The target is a cyanobacterial HNH endonuclease: MTDETRQEIAKILEKELSLRKVIPARRKGQGFQSFSEFKRTIGSAGTGYAWHHIVGQTTSNLQKFGAPAIHHTGNIVKLEHGKNTIHQEITNFYNSIQPDLTGSDRMTVRQWVGTQSFEEQQDFGIRVIKVIGGTV

The starting binder is an 85-residue miniprotein: MTFYEKFKKFSKEDKKLVMELVKRIEELAKRLAKNPKMSEEEMNAFIFGPLEKKFQKLFKKYGLTENDHEELEEDAHNYRDYFNQ

Here is the predicted structure of the unmutated complex.
Amino acid sequence: MTDETRQEIAKILEKELSLRKVIPARRKGQGFQSFSEFKRTIGSAGTGYAWHHIVGQTTSNLQKFGAPAIHHTGNIVKLEHGKNTIHQEITNFYNSIQPDLTGSDRMTVRQWVGTQSFEEQQDFGIRVIKVIGGTV
Amino acid sequence: MTFYEKFKKFSKEDKKLVMELVKRIEELAKRLAKNPKMSEEEMNAFIFGPLEKKFQKLFKKYGLTENDHEELEEDAHNYRDYFNQ
Repeated sequence: MTDETRQEIAKILEKELSLRKVIPARRKGQGFQSFSEFKRTIGSAGTGYAWHHIVGQTTSNLQKFGAPAIHHTGNIVKLEHGKNTIHQEITNFYNSIQPDLTGSDRMTVRQWVGTQSFEEQQDFGIRVIKVIGGTV
Repeated sequence: MTFYEKFKKFSKEDKKLVMELVKRIEELAKRLAKNPKMSEEEMNAFIFGPLEKKFQKLFKKYGLTENDHEELEEDAHNYRDYFNQ
């Protein structure tokens, strides 16, 4: 994915957020106190896949929202992983600086989304996955 | 370039050092589940600990940034699989 493509994705996401109501958090399912407990109960992602948290497992998010909300079957999806995969492209997008989306020329998308509520972070993360071509 | 893409190119010894950092990140996450009110000083002391100089040298050697650390933090749970690839 090029810088130009990431800028196009940011414009699409900015438009979607301005036109749509935030989707309620995914509350159905099971929350766990740790990722290890999630993996023990739900299993591995399998060869060629990785478990991806929609609302990321940052220290700030764990402190704000608690482990069961973060390590929740509604907040974790299986994504294809490896060279040129959706998981890597989502990571590249979160690492980028997108002023047209965030209003900041200094915050990464990851840092910017981390300032928001759980519902807003999850809604945004779902939209990122869908725009980049993942299944959520 | 993502931290994952950088990690794949690290020496075997440096990959092992990243795995020590992953262990500390994972343990901190477990502690935060039990006590979410840990201070920033307590969290930093736990992460950096006796290996702080080695982590600083690793970050300097590969030009790693705060963004690389933040990516690693979010993806740490996958790194045991990545290390064995």

None of these binders has been made or tested, and every structure and binding effect is a prediction.

Q: In round 1, is E71W likely to reinforce the interaction relative to the parent, meaning the best design so far?

A: No, it likely undermines it severely. E71, in the binder's fifth helix, rests against target T91 and hydrogen-bonds to target N95. The variant cannot be placed reliably on the target, so its contacts are unknown, but a bulky indole may be a poor fit for this polar site.

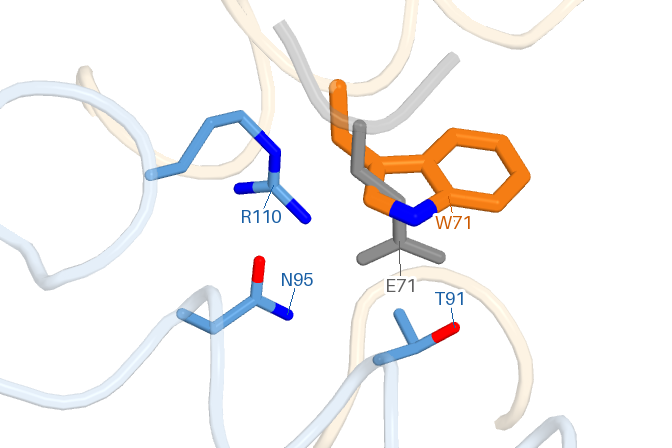
E71W is overlaid on the parent's pose near target T91, N95 and R110, with the old side chain gray, the new one orange and target residues blue. Dashes in these pictures mark polar contacts in a single prediction; the discussion ignores those that don't recur across predictions.

Q: In round 2, is predicted binding diminished in the E5L+D81E variant?

A: No, it is about the same. Binder position 5, in the first helix, only grazes target Q88 with either side chain. The longer E81 reaches target K39 to form a salt bridge, but the pair brings no net gain.

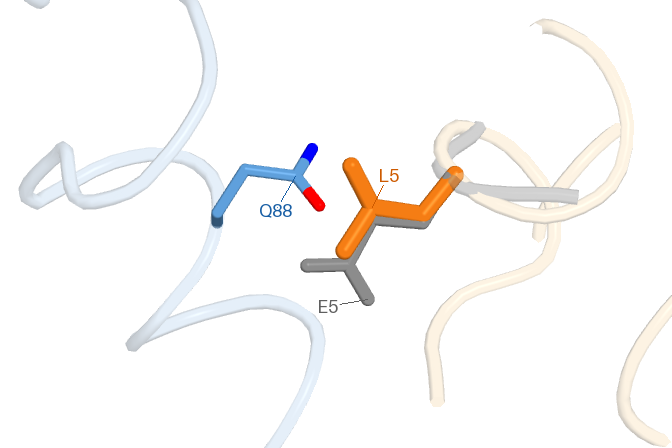
E5L is shown beside target Q88.

Q: In round 3, in which direction does M38S+E73Q push predicted binding?

A: Nowhere; it stays put. Binder loop residue 38 bonds to target Q63 through its backbone, which serine preserves. Q73 gives up glutamate's contacts with target T58 and T59 but makes a backbone hydrogen bond to target Q57, perhaps an even exchange.

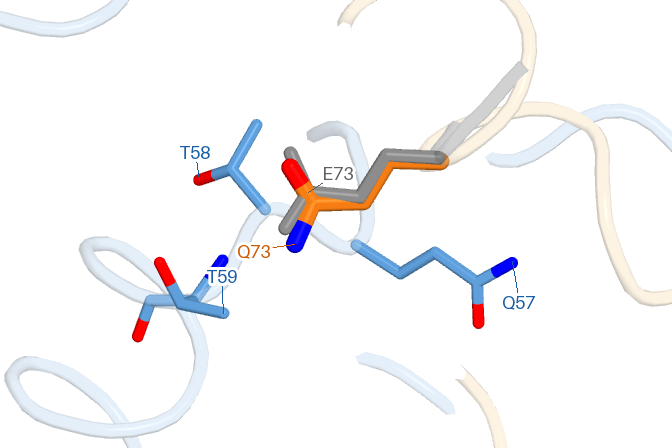
E73Q is shown with target Q57, T58 and T59.

Q: In round 4, is E74D likely to reinforce the interaction?

A: No, it likely leaves it as is. Binder E74, also in the fifth helix, lies against target T58 and R110, forms a salt bridge with R110 and bonds through its backbone to target Q57. Aspartate loses the packing but keeps both polar links and adds a bond to the Q57 backbone. Charge may matter more here than length.

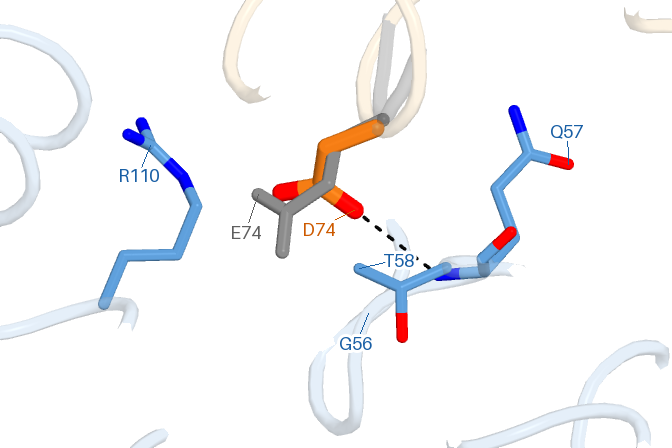
E74D is shown with target G56, Q57, T58 and R110.

Q: In round 5, is computed binding diminished in the A33R+E71D variant?

A: Yes, greatly. R33, in the binder's second helix, makes new contact with target Q33, while D71 keeps the hydrogen bond to target N95 but loses the packing on T91. Aspartate may be too short here, although the arginine could share the blame.

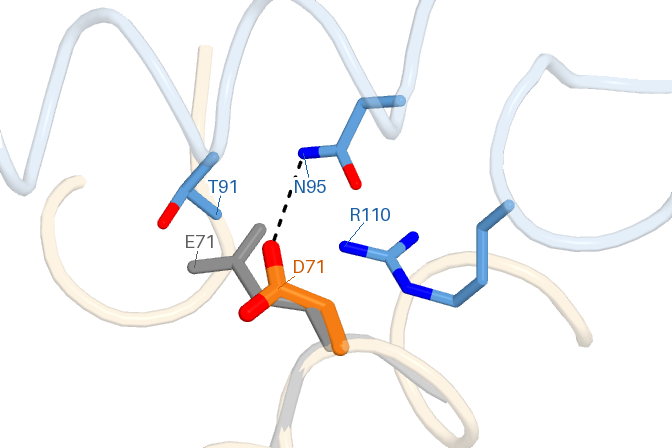
E71D is shown with target T91, N95 and R110.

Q: In round 6, in which direction does M43V+E71S push modelled binding?

A: Downward. Both side chains shrink: V43, in the binder's third helix, scarcely reaches target Q63, against which methionine rests, and S71 loses its hold on target T91 and N95. Binder E70 also loses its hydrogen bond to target Q111. Either mutation could be responsible.

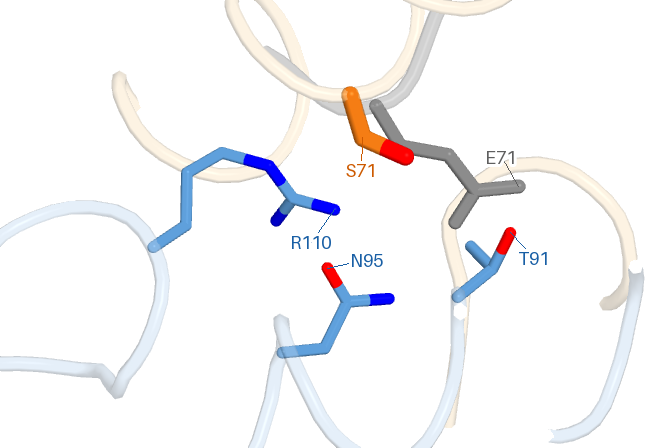
E71S is shown with target T91, N95 and R110.

Q: In round 7, is E74R likely to reinforce the interaction?

A: No, it likely undermines it badly, and no dependable pose emerges. A long, positive side chain replaces the salt-bridge partner of target R110, so repulsion and crowding are plausible causes.

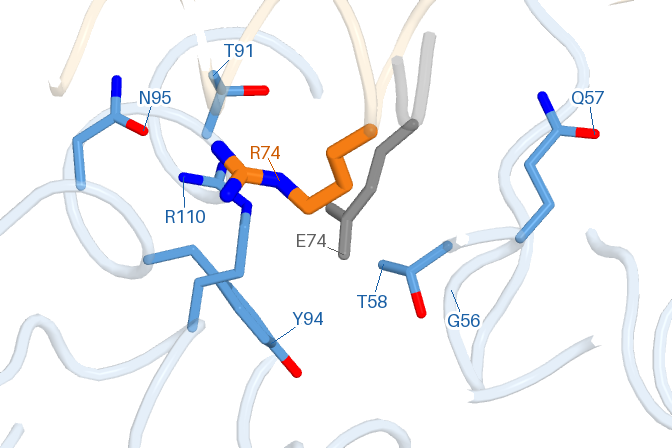
E74R is overlaid on the parent's pose among target G56, Q57, T58, T91, Y94, N95 and R110.

Q: In round 8, is predicted binding diminished in the E71Q variant?

A: Yes, sharply. Glutamine lies against target T91 and R110, but the hydrogen bond to N95 disappears, as do contacts from binder L32, N67 and E70. Since this lone mutation preserves size, the site appears to need the carboxylate itself, which accepts hydrogen bonds well and complements the nearby arginine.

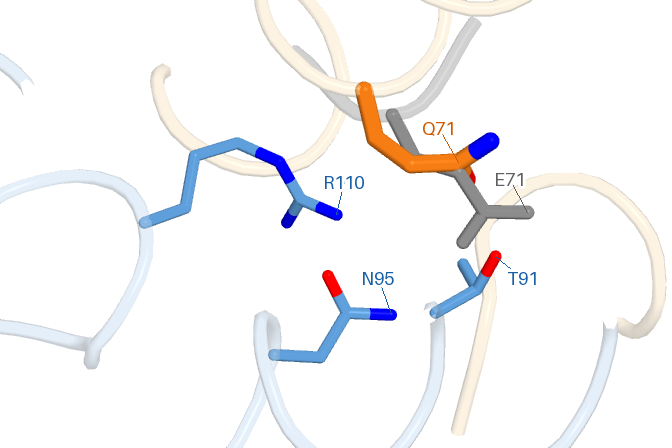
E71Q is shown with target T91, N95 and R110.

Q: In round 9, in which direction does T2S push predicted binding?

A: Upward, and the variant becomes the parent. At the binder's N-terminus, serine keeps the hydrogen bond to target Q88 and sheds threonine's packing on T91 and N92. Binder N67 gains hydrogen bonds to target N95 and T108, while E70 and N78 lose theirs to target Q111 and W51. Removing the methyl group may let the binder settle differently, though these mixed changes offer no clear explanation.

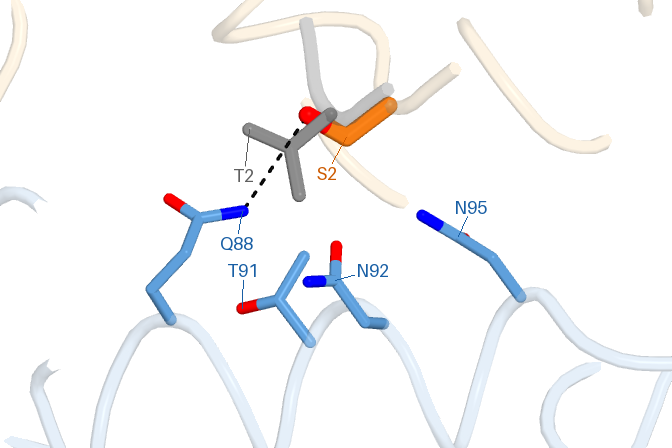
T2S is shown with target Q88, T91, N92 and N95.

Q: In round 10, is H77N likely to reinforce the interaction?

A: No, it likely changes little. Like histidine, asparagine at this fifth-helix position rests on target F35 and hydrogen-bonds to target Q57. It loses the bond to the target's W51 backbone, but binder N78 picks one up, which may compensate.

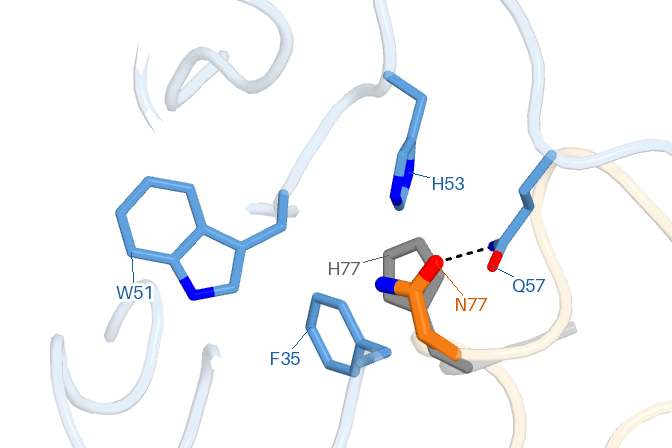
H77N is shown with target F35, W51, H53 and Q57.

Q: In round 11, is computed binding diminished in the E74N+Y79F variant?

A: Yes, it is diminished. N74 bonds to target Q57 much as aspartate does, but makes no salt bridge with R110. Binder position 79 has no lasting target contact before or after, so the lost charge is the likelier cause, though it is not isolated.

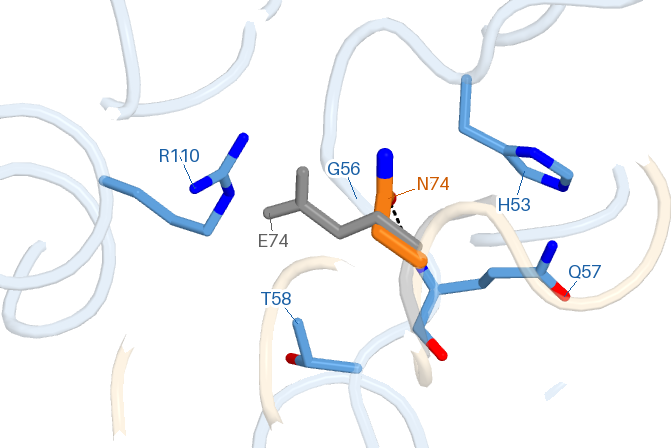
E74N is shown with target H53, G56, Q57, T58 and R110.

Q: In round 12, in which direction does H77E push predicted binding?

A: Steeply downward. Glutamate stays against target F35 and gains a salt bridge with K39, but loses the hydrogen bonds to Q57 and the W51 backbone. Histidine and asparagine can both donate hydrogen bonds, whereas a carboxylate cannot and is costly to bury beside an aromatic ring. The site therefore seems to prefer a neutral polar group.

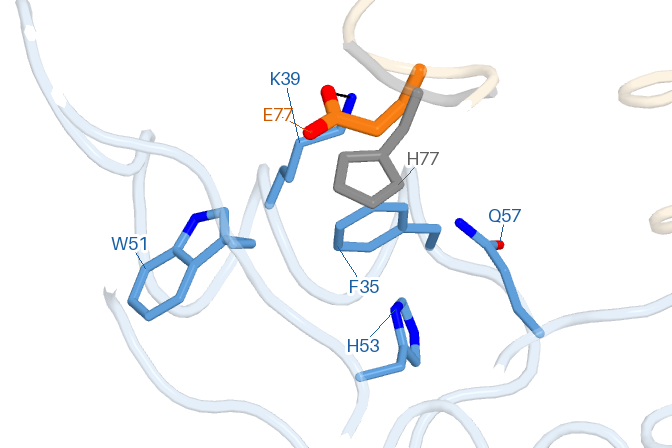
H77E is shown with target F35, K39, W51, H53 and Q57.

Q: In round 13, is E70L+A76W likely to reinforce the interaction?

A: Yes, it likely does, and both fifth-helix mutations pass into the new parent. Where the parent's E70 only brushes the target, L70 packs against target R110, probably along its hydrocarbon stem. W76, like alanine, hardly meets target Q57. Binder E73 gains packing on target T59, while S2, E73 and H77 lose hydrogen bonds. The leucine offers the more visible explanation, but neither mutation is tried alone.

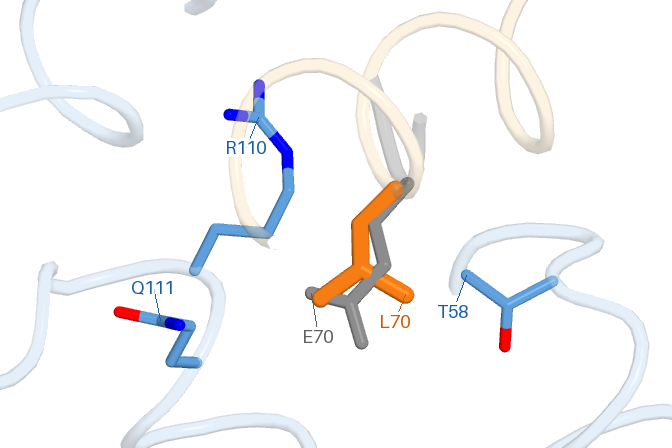
E70L is shown with target T58, R110 and Q111.

Q: In round 14, is modelled binding diminished in the E66T+E71I variant?

A: Yes, heavily. Binder position 66 stays on the fringe of target Q111. I71 touches target N95 but cannot hydrogen-bond to it, and glutamate's packing on T91 and R110 is gone. A branched, nonpolar side chain seems ill suited to this site.

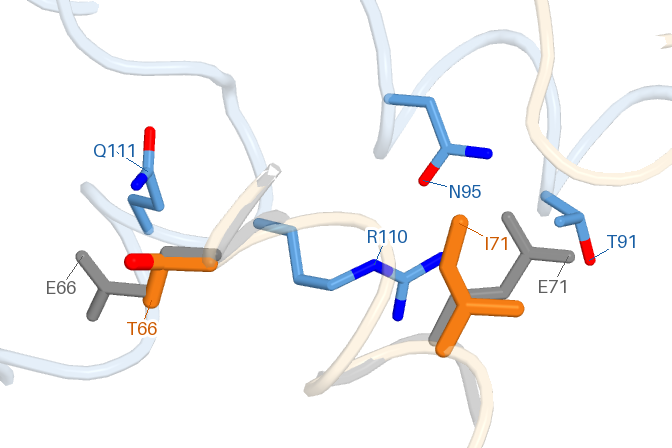
E71I and E66T are shown with target T91, N95, R110 and Q111.

Q: In round 15, in which direction does E5R+E71I push predicted binding?

A: Far downward. Binder R5 has no stable target contact, and I71 only skims target N95 and R110. New contacts from binder E66 and L70 to target Q111 do not make up the loss. Similar results with different peripheral partners point toward E71I as the cause.

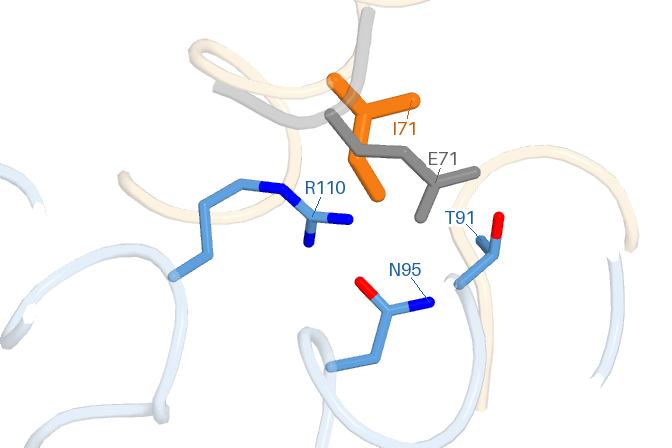
E71I is shown with target T91, N95 and R110.

Q: In round 16, is E74Q+D75Y likely to reinforce the interaction?

A: No, it likely undermines it severely, leaving no trustworthy pose. Q74 removes the charge that pairs with target R110, and Y75 adds a large ring where aspartate lies just at the edge of target H87 and T91. Their effects cannot be separated.

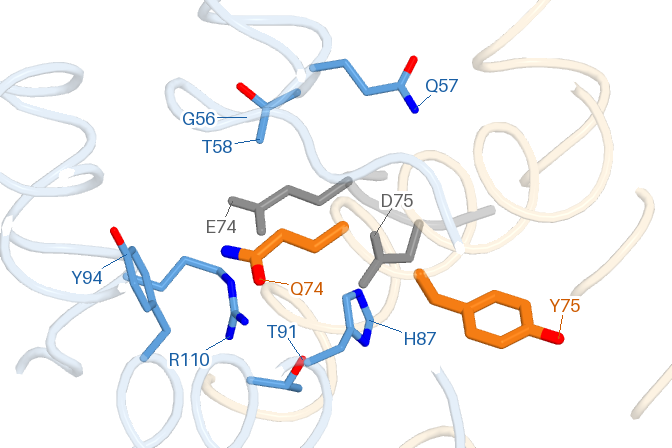
E74Q and D75Y are overlaid on the parent's pose among target G56, Q57, T58, H87, T91, Y94 and R110.

The best design overall comes from round 13, carries T2S+E70L+A76W, and is confidently modelled and predicted to bind far better than the start: MSFYEKFKKFSKEDKKLVMELVKRIEELAKRLAKNPKMSEEEMNAFIFGPLEKKFQKLFKKYGLTENDHLELEEDWHNYRDYFNQ

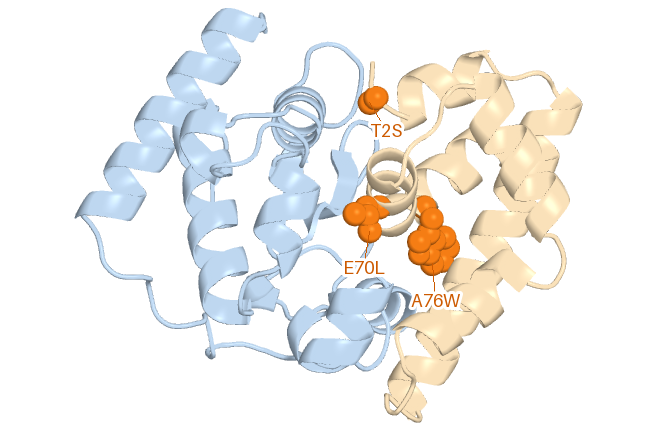
The final complex shows the target in pale blue, the binder in pale orange and the side chains that differ from the start as orange spheres.

The predictions favor a binder whose fifth helix presents two acidic side chains near target R110. Position 71 needs glutamate, apparently for both reach and charge, to meet target T91 and N95; every variant replacing it fares worse. Position 74 needs glutamate or aspartate for the salt bridge, and position 77 suits neutral, polar histidine or asparagine against target F35. Serine is favored at position 2, as is L70 together with W76.

In the model, binder N67 adds hydrogen bonds to target N95, T108 and R110, and E73 holds target T58 and T59. Binder L28, L32 and M43 provide nonpolar packing around target T59 and Q63, with the backbones of P36 and M38 bonding to Q63. The predictions argue against replacing E71, removing or reversing the charge at 74, or placing an acid at 77, even one that gains a salt bridge.